# Mutating a minibinder against ribosomal protein uL10

The target is large ribosomal subunit protein uL10 from Francisella tularensis subsp. tularensis.

Target sequence: MALRIEDKKAIVAEVAEQVSSALSAAVADYRGLTVNEMTSLRKQARESGVYLRVVRNNLARLAIKGTEFECLADALKGPLVLALSKDEPGAAAKLFKNFQKDHNAFEVKNLAMSGELFGPEKLDDFAKLPTREEALATLLNVMQAPVTKFVRTLNEIPSQAVRVFAAVGDSK

Starting binder: SEEEKILRRLIRKNFRIILLIMLKLIIAEKEKGDPGYKEEEKKLRKMLKKQIKIFISLIKQLKRLQ

A model of the two together, with the target as the first chain:
């Protein structure tokens, strides 16, 4: 059944909003998965804080246009499921890596981060990305410099990151 | 304010660039022994240091607006 133009616009808007806040993305070919396997993947995605969506490629291309994930546009061929890491940088990659081990039909196609496209051979590397806290700890160690207090109104930056910076500044 | 919104977007973008550099360091670590590994790691660590300074500067600027 063909979607109405208003329904297509709503899907594009939803995906675009999720893309705009995502830390990383992965796409995978889901052909050959049973309904039960796909339901399991969706459940695991919810538990890991990963936005997971099967989106028609033309709609996905519209949603990623003008974003740091636009590089995925040429990789959107065939039936794909899109996974977006929302809270932890490597969440989508961890989800897909773990799922792929148990489901031979599931094939990761590409990953993306910050404007760069990566092949499926980088799946393990994405899965090794530090947590938000570990990334900030590495940042502070590399600088070896005092960190000043942060304004609590940094709503678009994780509050945990702000607290880490403030704590380090106080303890120096 | 519009200045605060712009700064928050820049801070978020810079954090994502820092994460990308960390990913590239993870990738480089697995390729020890390849020609050019030490130069690539050095370049990435230099880029990381620069991006961290920008990130901190943006945080300080946002704090002053409030």

All structures and changes in binding described here come from computation, not from experiment.

## L23A

L23A is predicted to bind more weakly than the starting design, which serves as the baseline. Binder L23, in helix 1, lies against target F118, D125, F126 and L129. Alanine keeps only L129 of these and meets target P89 and M113 as the binder shifts, while binder R16 loses its salt bridge to target E68. A methyl group is probably too small for this partly aromatic patch, and leucine stays.

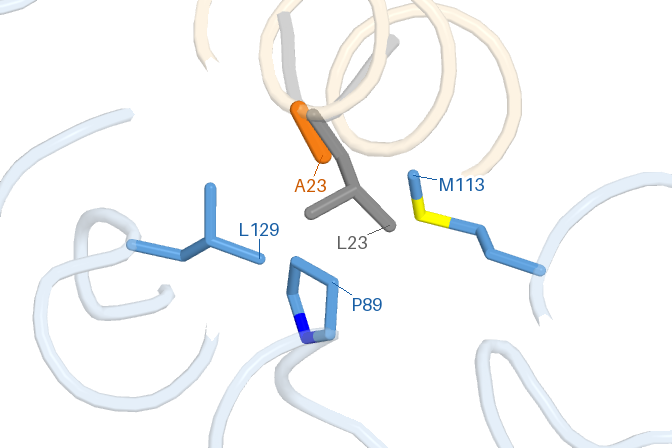
L23A near target P89, M113 and L129, with the old side chain in gray, the new one in orange and target residues in blue. In every panel, a dashed line is a polar contact in that particular model; the text counts only contacts that most of the models share.

## K63S

The helix 2 mutation K63S is predicted to be neutral. The lysine only grazes target K149, and serine makes no lasting contact, so there seems to be little to lose. The baseline is unchanged.

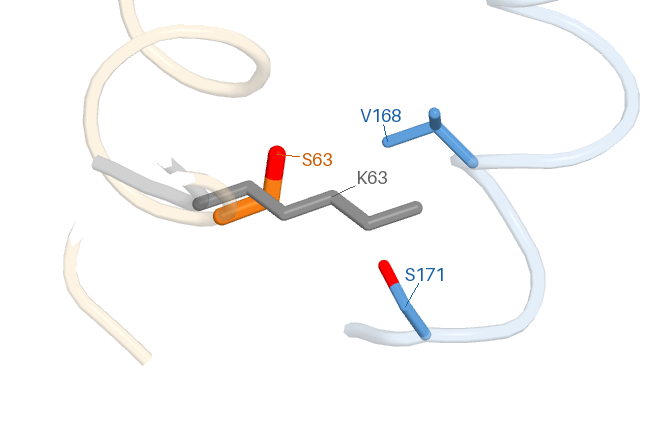
K63S, shown with target V168 and S171.

## L20Y/I27K

Together, L20Y/I27K are predicted to destabilize the complex severely. In the baseline these helix 1 residues share target F118, with L20 also touching target M113, S114 and E116, and I27 touching target K122 and D125. The variant cannot be placed reliably, so its contacts are unknown. Tyrosine may be too bulky, or lysine may be repelled by K122, but the effects cannot be separated. Neither is kept.

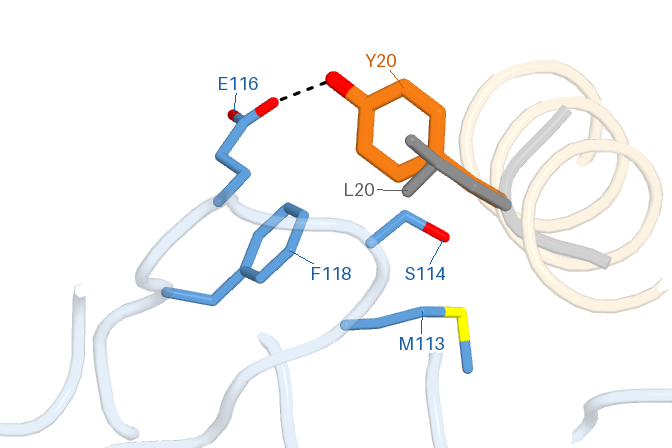
L20Y among target M113, S114, E116 and F118.

## I26Y

The I26Y variant is expected to be a much weaker binder and is set aside. In helix 1, I26 rests on target D125, K128 and L129. Tyrosine yields no trustworthy model of the complex, so it is only a guess that its long, rigid ring cannot fit where the compact isoleucine does.

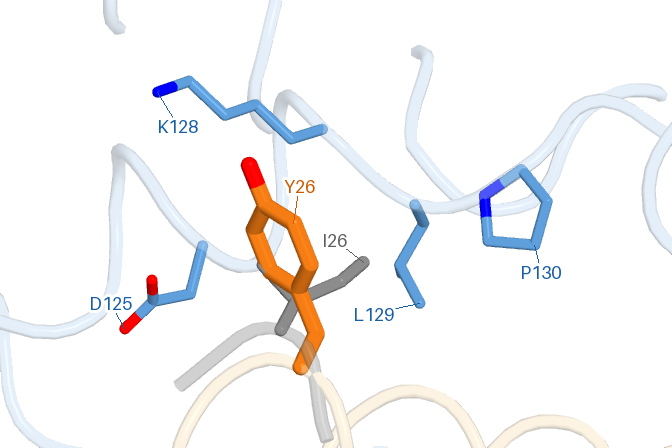
I26Y beside target D125, K128, L129 and P130.

## L20M

L20M is predicted to be strongly deleterious, so leucine remains. Methionine still meets target M113, S114 and F118 but loses E116. The binder also moves, separating its F15 from target L136 and its R16 from target L23. These changes seem modest for so large an effect. Since both side chains are hydrophobic, the branched shape of leucine may be what matters.

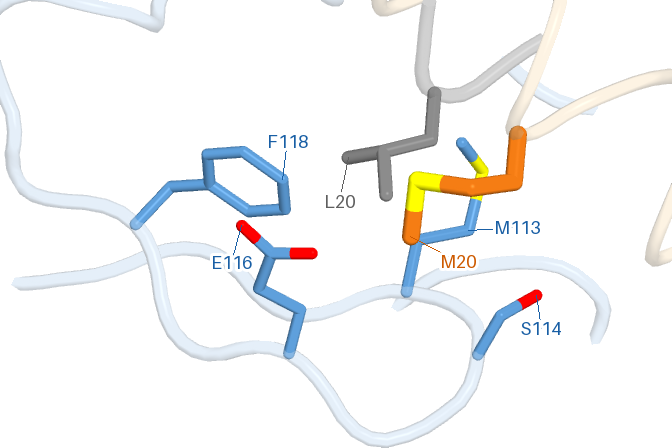
L20M with target M113, S114, E116 and F118.

## I17T

Predicted binding is essentially unchanged by I17T, which is not adopted. Both side chains at this helix 1 position merely brush target S114. The binder shifts and its I59 reaches target V168, without evident benefit.

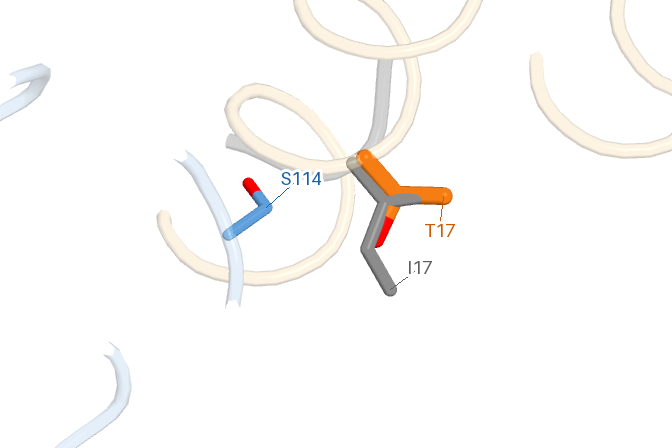
I17T next to target S114.

## F15W/K30S

The double variant F15W/K30S is predicted to bind more tightly and becomes the baseline. In helix 1, F15 touches target R132 and L136, whereas tryptophan spreads over target A135, L136, L139 and F165. Further along, S30 replaces the lysine's salt bridge to target D125 with a hydrogen bond. In the shifted complex, binder R16 trades its contact with target L23 for hydrogen bonds to target S20 and S114, and binder L19 picks up target L23.

Burying more nonpolar surface under the larger indole ring is a plausible source of the gain, though neither mutation is tested alone.

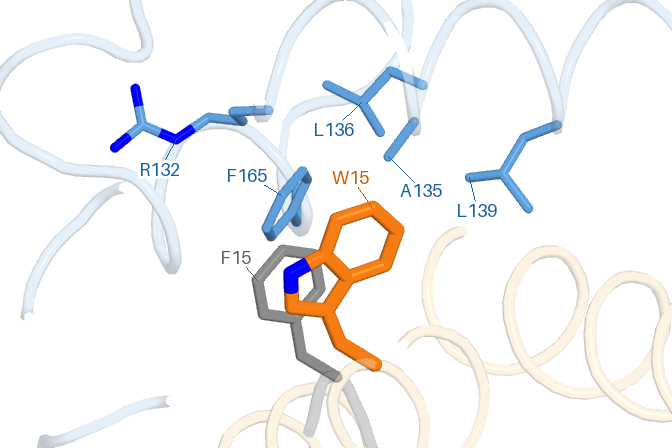
F15W with target R132, A135, L136, L139 and F165.

## I18V/L19Y

Against the new baseline, I18V/L19Y is predicted to bind far more weakly and is discarded. Neither residue at binder position 18 has a steady target contact. Its helix 1 neighbor L19 sits on target L23, P89 and M113. Tyrosine keeps only P89 of these, moving to target T131, R132 and A135 and hydrogen bonding to the backbone of P130 and R132. Binder R16 loses its bonds to target S20 and S114, though it gains one to A22. The tyrosine may push the helix out of its preferred position, but a contribution from I18V cannot be excluded.

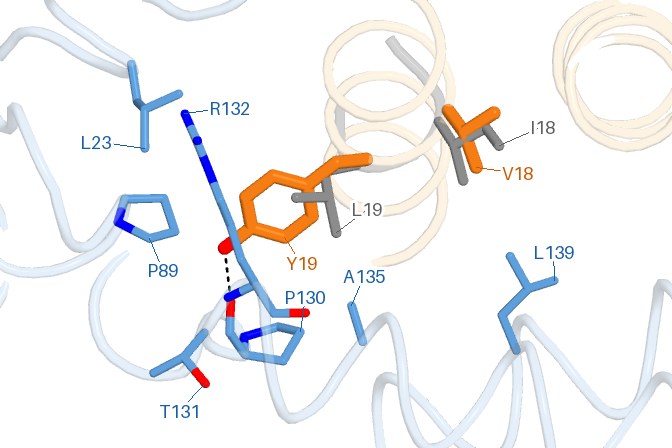
I18V/L19Y with target L23, P89, P130, T131, R132 and A135.

## L62M

L62M makes no appreciable difference to predicted binding. Neither side chain at this helix 2 position engages the target steadily, and the baseline stands.

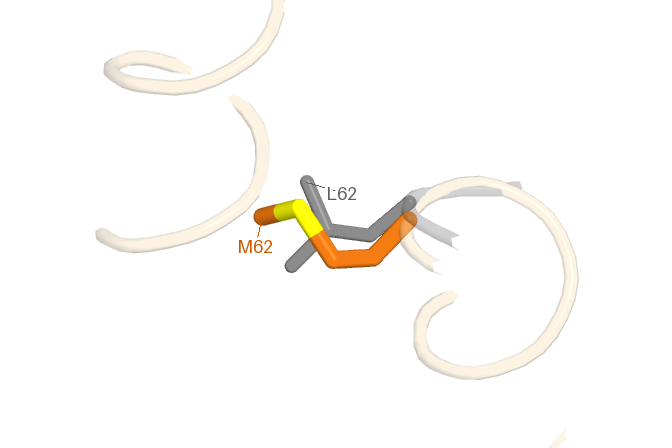
L62M, with no target residue near enough to draw.

## R16D/I56M

The pair R16D/I56M is predicted to be neutral and is not carried forward. Aspartate keeps the backbone hydrogen bond to target S114, but loses the bond to target S20 and brings a negative charge near target E68. In helix 2, methionine exchanges a glancing contact with target M143 for packing against target F150. Binder R12 gains hydrogen bonds to the backbone of target S21 and A22, while binder L19 leaves target L23 and M113. Gains and losses may cancel, or each may be small.

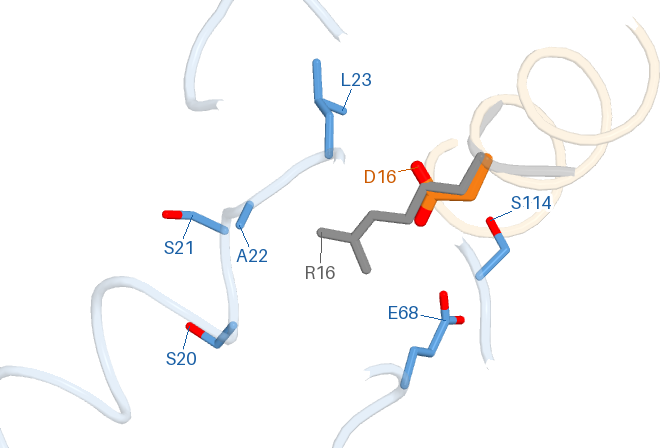
R16D near target S20, S21, A22, E68 and S114.

## I27L

I27L is predicted to destabilize the complex, so isoleucine stays. Leucine still touches target K122 and D125 but misses target F118, and binder E31 loses a salt bridge to K122. Because the two residues are isomers, the position of the branch, and with it the reach to F118, probably matters here.

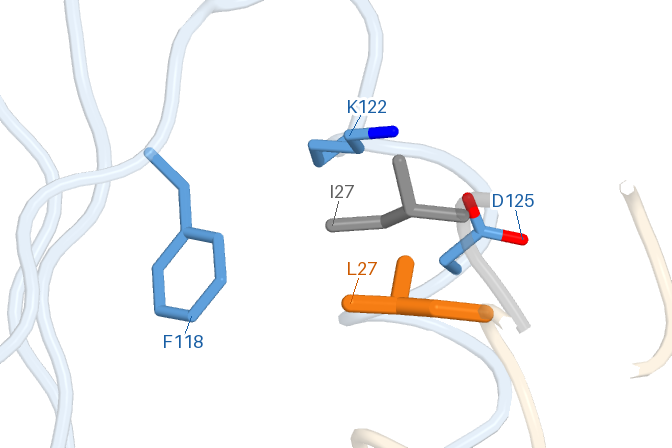
I27L with target F118, K122 and D125.

## L62W

With L62W, the design is expected to bind about as well as the baseline, which is retained. Tryptophan reaches target V164 where leucine has no steady partner. Binder R8 and R12 also meet target V168, and binder I56 meets target I157. Extra contacts with the target's C-terminal region apparently add little.

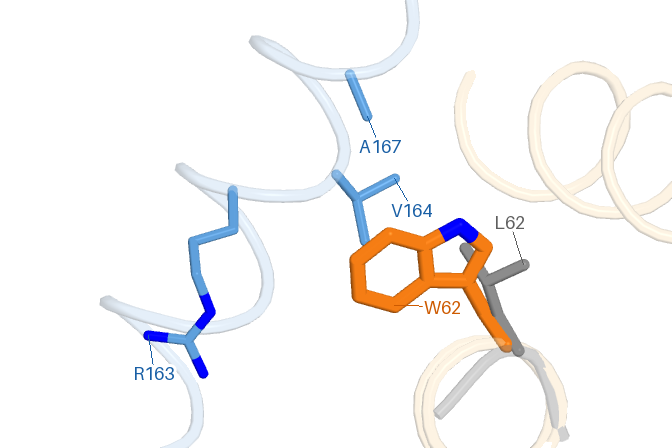
L62W alongside target R163, V164 and A167.

## K53M

K53M is predicted to be neutral and is not kept. The helix 2 lysine lies against target M143, whereas methionine holds no steady contact, which suggests that this interaction is dispensable.

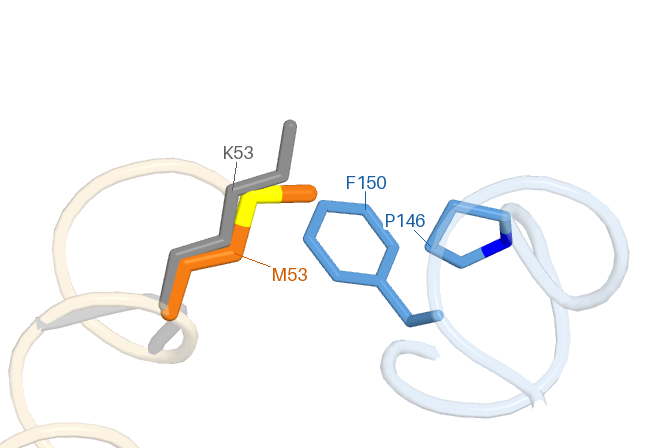
K53M, shown with target P146 and F150.

## I52L

Predicted affinity holds level with I52L, and the baseline is unchanged. In helix 2, leucine retains target L139 and M143 but gives up V142. As the binder shifts, its I18, M22 and L48 gain contact with target L139 and its F55 loses it. This hydrophobic surface seems able to repack around the same swap that is costly at position 27.

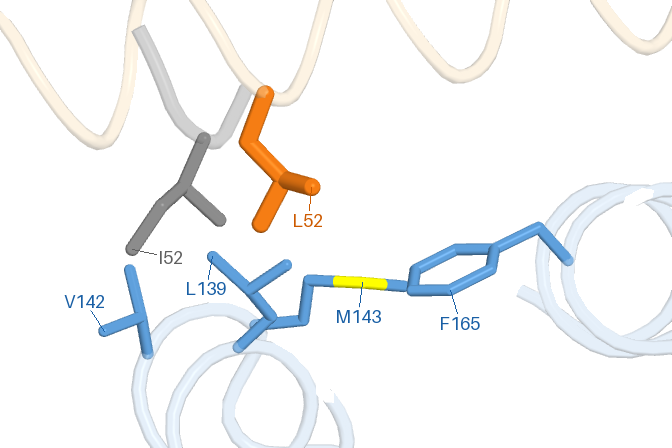
I52L with target L139, V142, M143 and F165.

## I56F

I56F is predicted to be beneficial and joins F15W/K30S in the baseline. Isoleucine hardly reaches target M143, while phenylalanine packs against both M143 and L139. Binder I18 also gains target L139. The larger ring probably fills space over this nonpolar surface, outweighing the loss of the hydrogen bond between binder S30 and target D125.

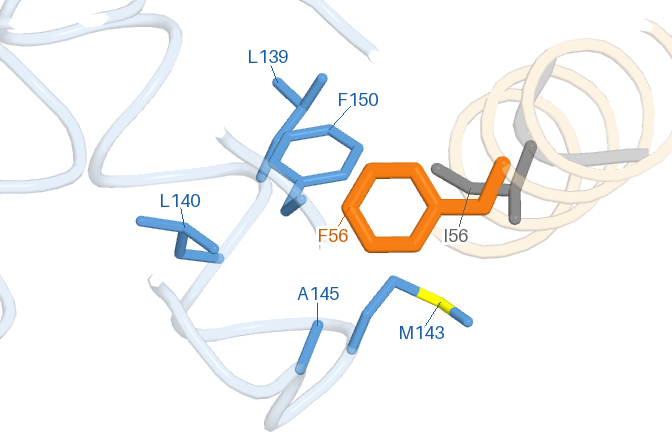
I56F among target L139, L140, M143, A145 and F150.

## R16K/K24R

R16K/K24R is expected to be neither a stronger nor a weaker binder, and is not adopted. Both helix 1 positions stay positive and keep their salt bridges, 16 with target E68 and 24 with target E116. K16 loses the hydrogen bond to target S20 but packs against target L23 and E68, while binder L19 slips off target M113. Either basic residue appears to serve.

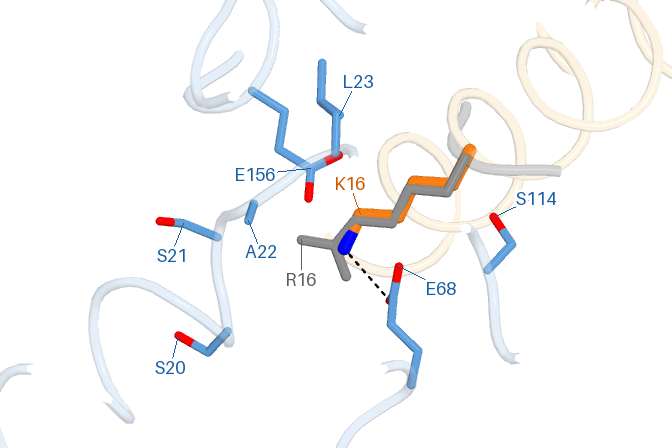
R16K near target S20, L23, E68 and S114.

## R12W

The prediction for R12W is neutral, so arginine stays. It has no steady contact from its place in helix 1, whereas tryptophan touches target S21, L23 and V164. Binder R16 loses its hydrogen bond to target S20, which may offset the added packing.

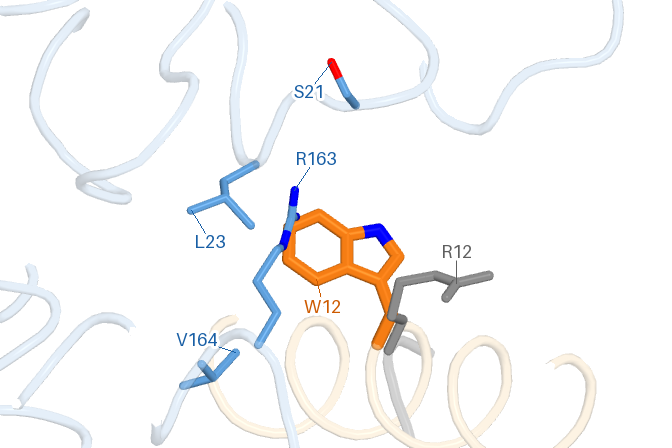
R12W with target S21, L23, R163 and V164.

## I27N/Q66K

I27N/Q66K is predicted to be highly deleterious and is dropped. Asparagine touches and hydrogen bonds to target K122 but loses the isoleucine's packing against target F118 and D125. Position 66, at the binder's C-terminus, has no steady contact before or after. Lost nonpolar packing at position 27 is the likelier cause, consistent with I27L, although the pair does not isolate it.

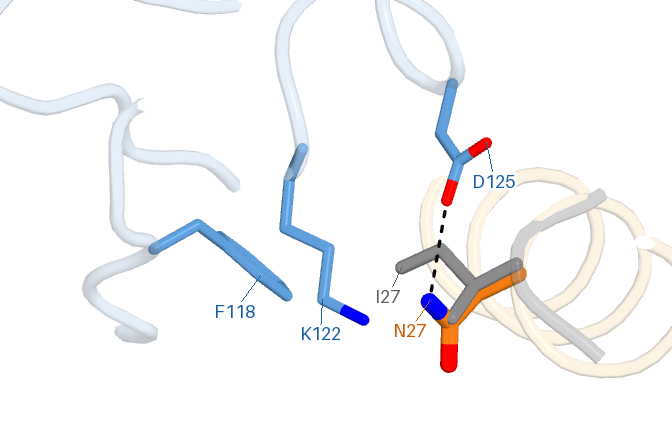
I27N beside target F118, K122 and D125.

## The design with F15W/K30S/I56F

The best design overall carries F15W/K30S/I56F. It is predicted to bind far more tightly than the starting binder, and its interface is modelled with confidence.

Final binder: SEEEKILRRLIRKNWRIILLIMLKLIIAESEKGDPGYKEEEKKLRKMLKKQIKIFFSLIKQLKRLQ

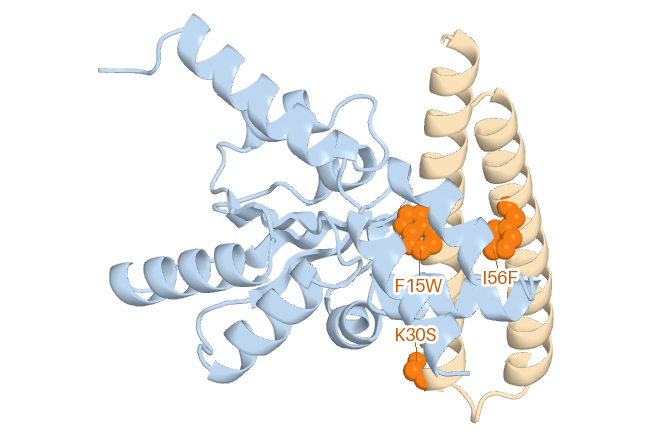
The final complex, with the target in pale blue, the binder in pale orange and the side chains of F15W, K30S and I56F as orange spheres.

## What this target wants from a binder

The predictions favor a closely fitted stripe of branched aliphatic residues on helix 1. Binder L19, L20, L23, I26 and I27 cover the target surface around P89, M113, F118, F126 and L129. Every variant that alters one of them is predicted to bind more weakly, although some carry a second mutation. Shrinking these residues, or making them aromatic or polar, is best avoided, and even the conservative L20M and I27L are disfavored.

Around target A135, L136, L139 and M143, the predictions favor large aromatic side chains: phenylalanine at binder position 56 and, tested only alongside S30, tryptophan at 15. Binder M22, I52 and F55 complete this region, with leucine also accepted at 52.

Basic residues at binder positions 16 and 24 complement target E68 and E116, though the charge at 16 does not appear essential. Changes at binder positions 12, 17, 53, 62 and 63 bring no predicted gain, even when they add contacts. Overall, the predictions favor preserving the aliphatic stripe and filling the hydrophobic space around target L139.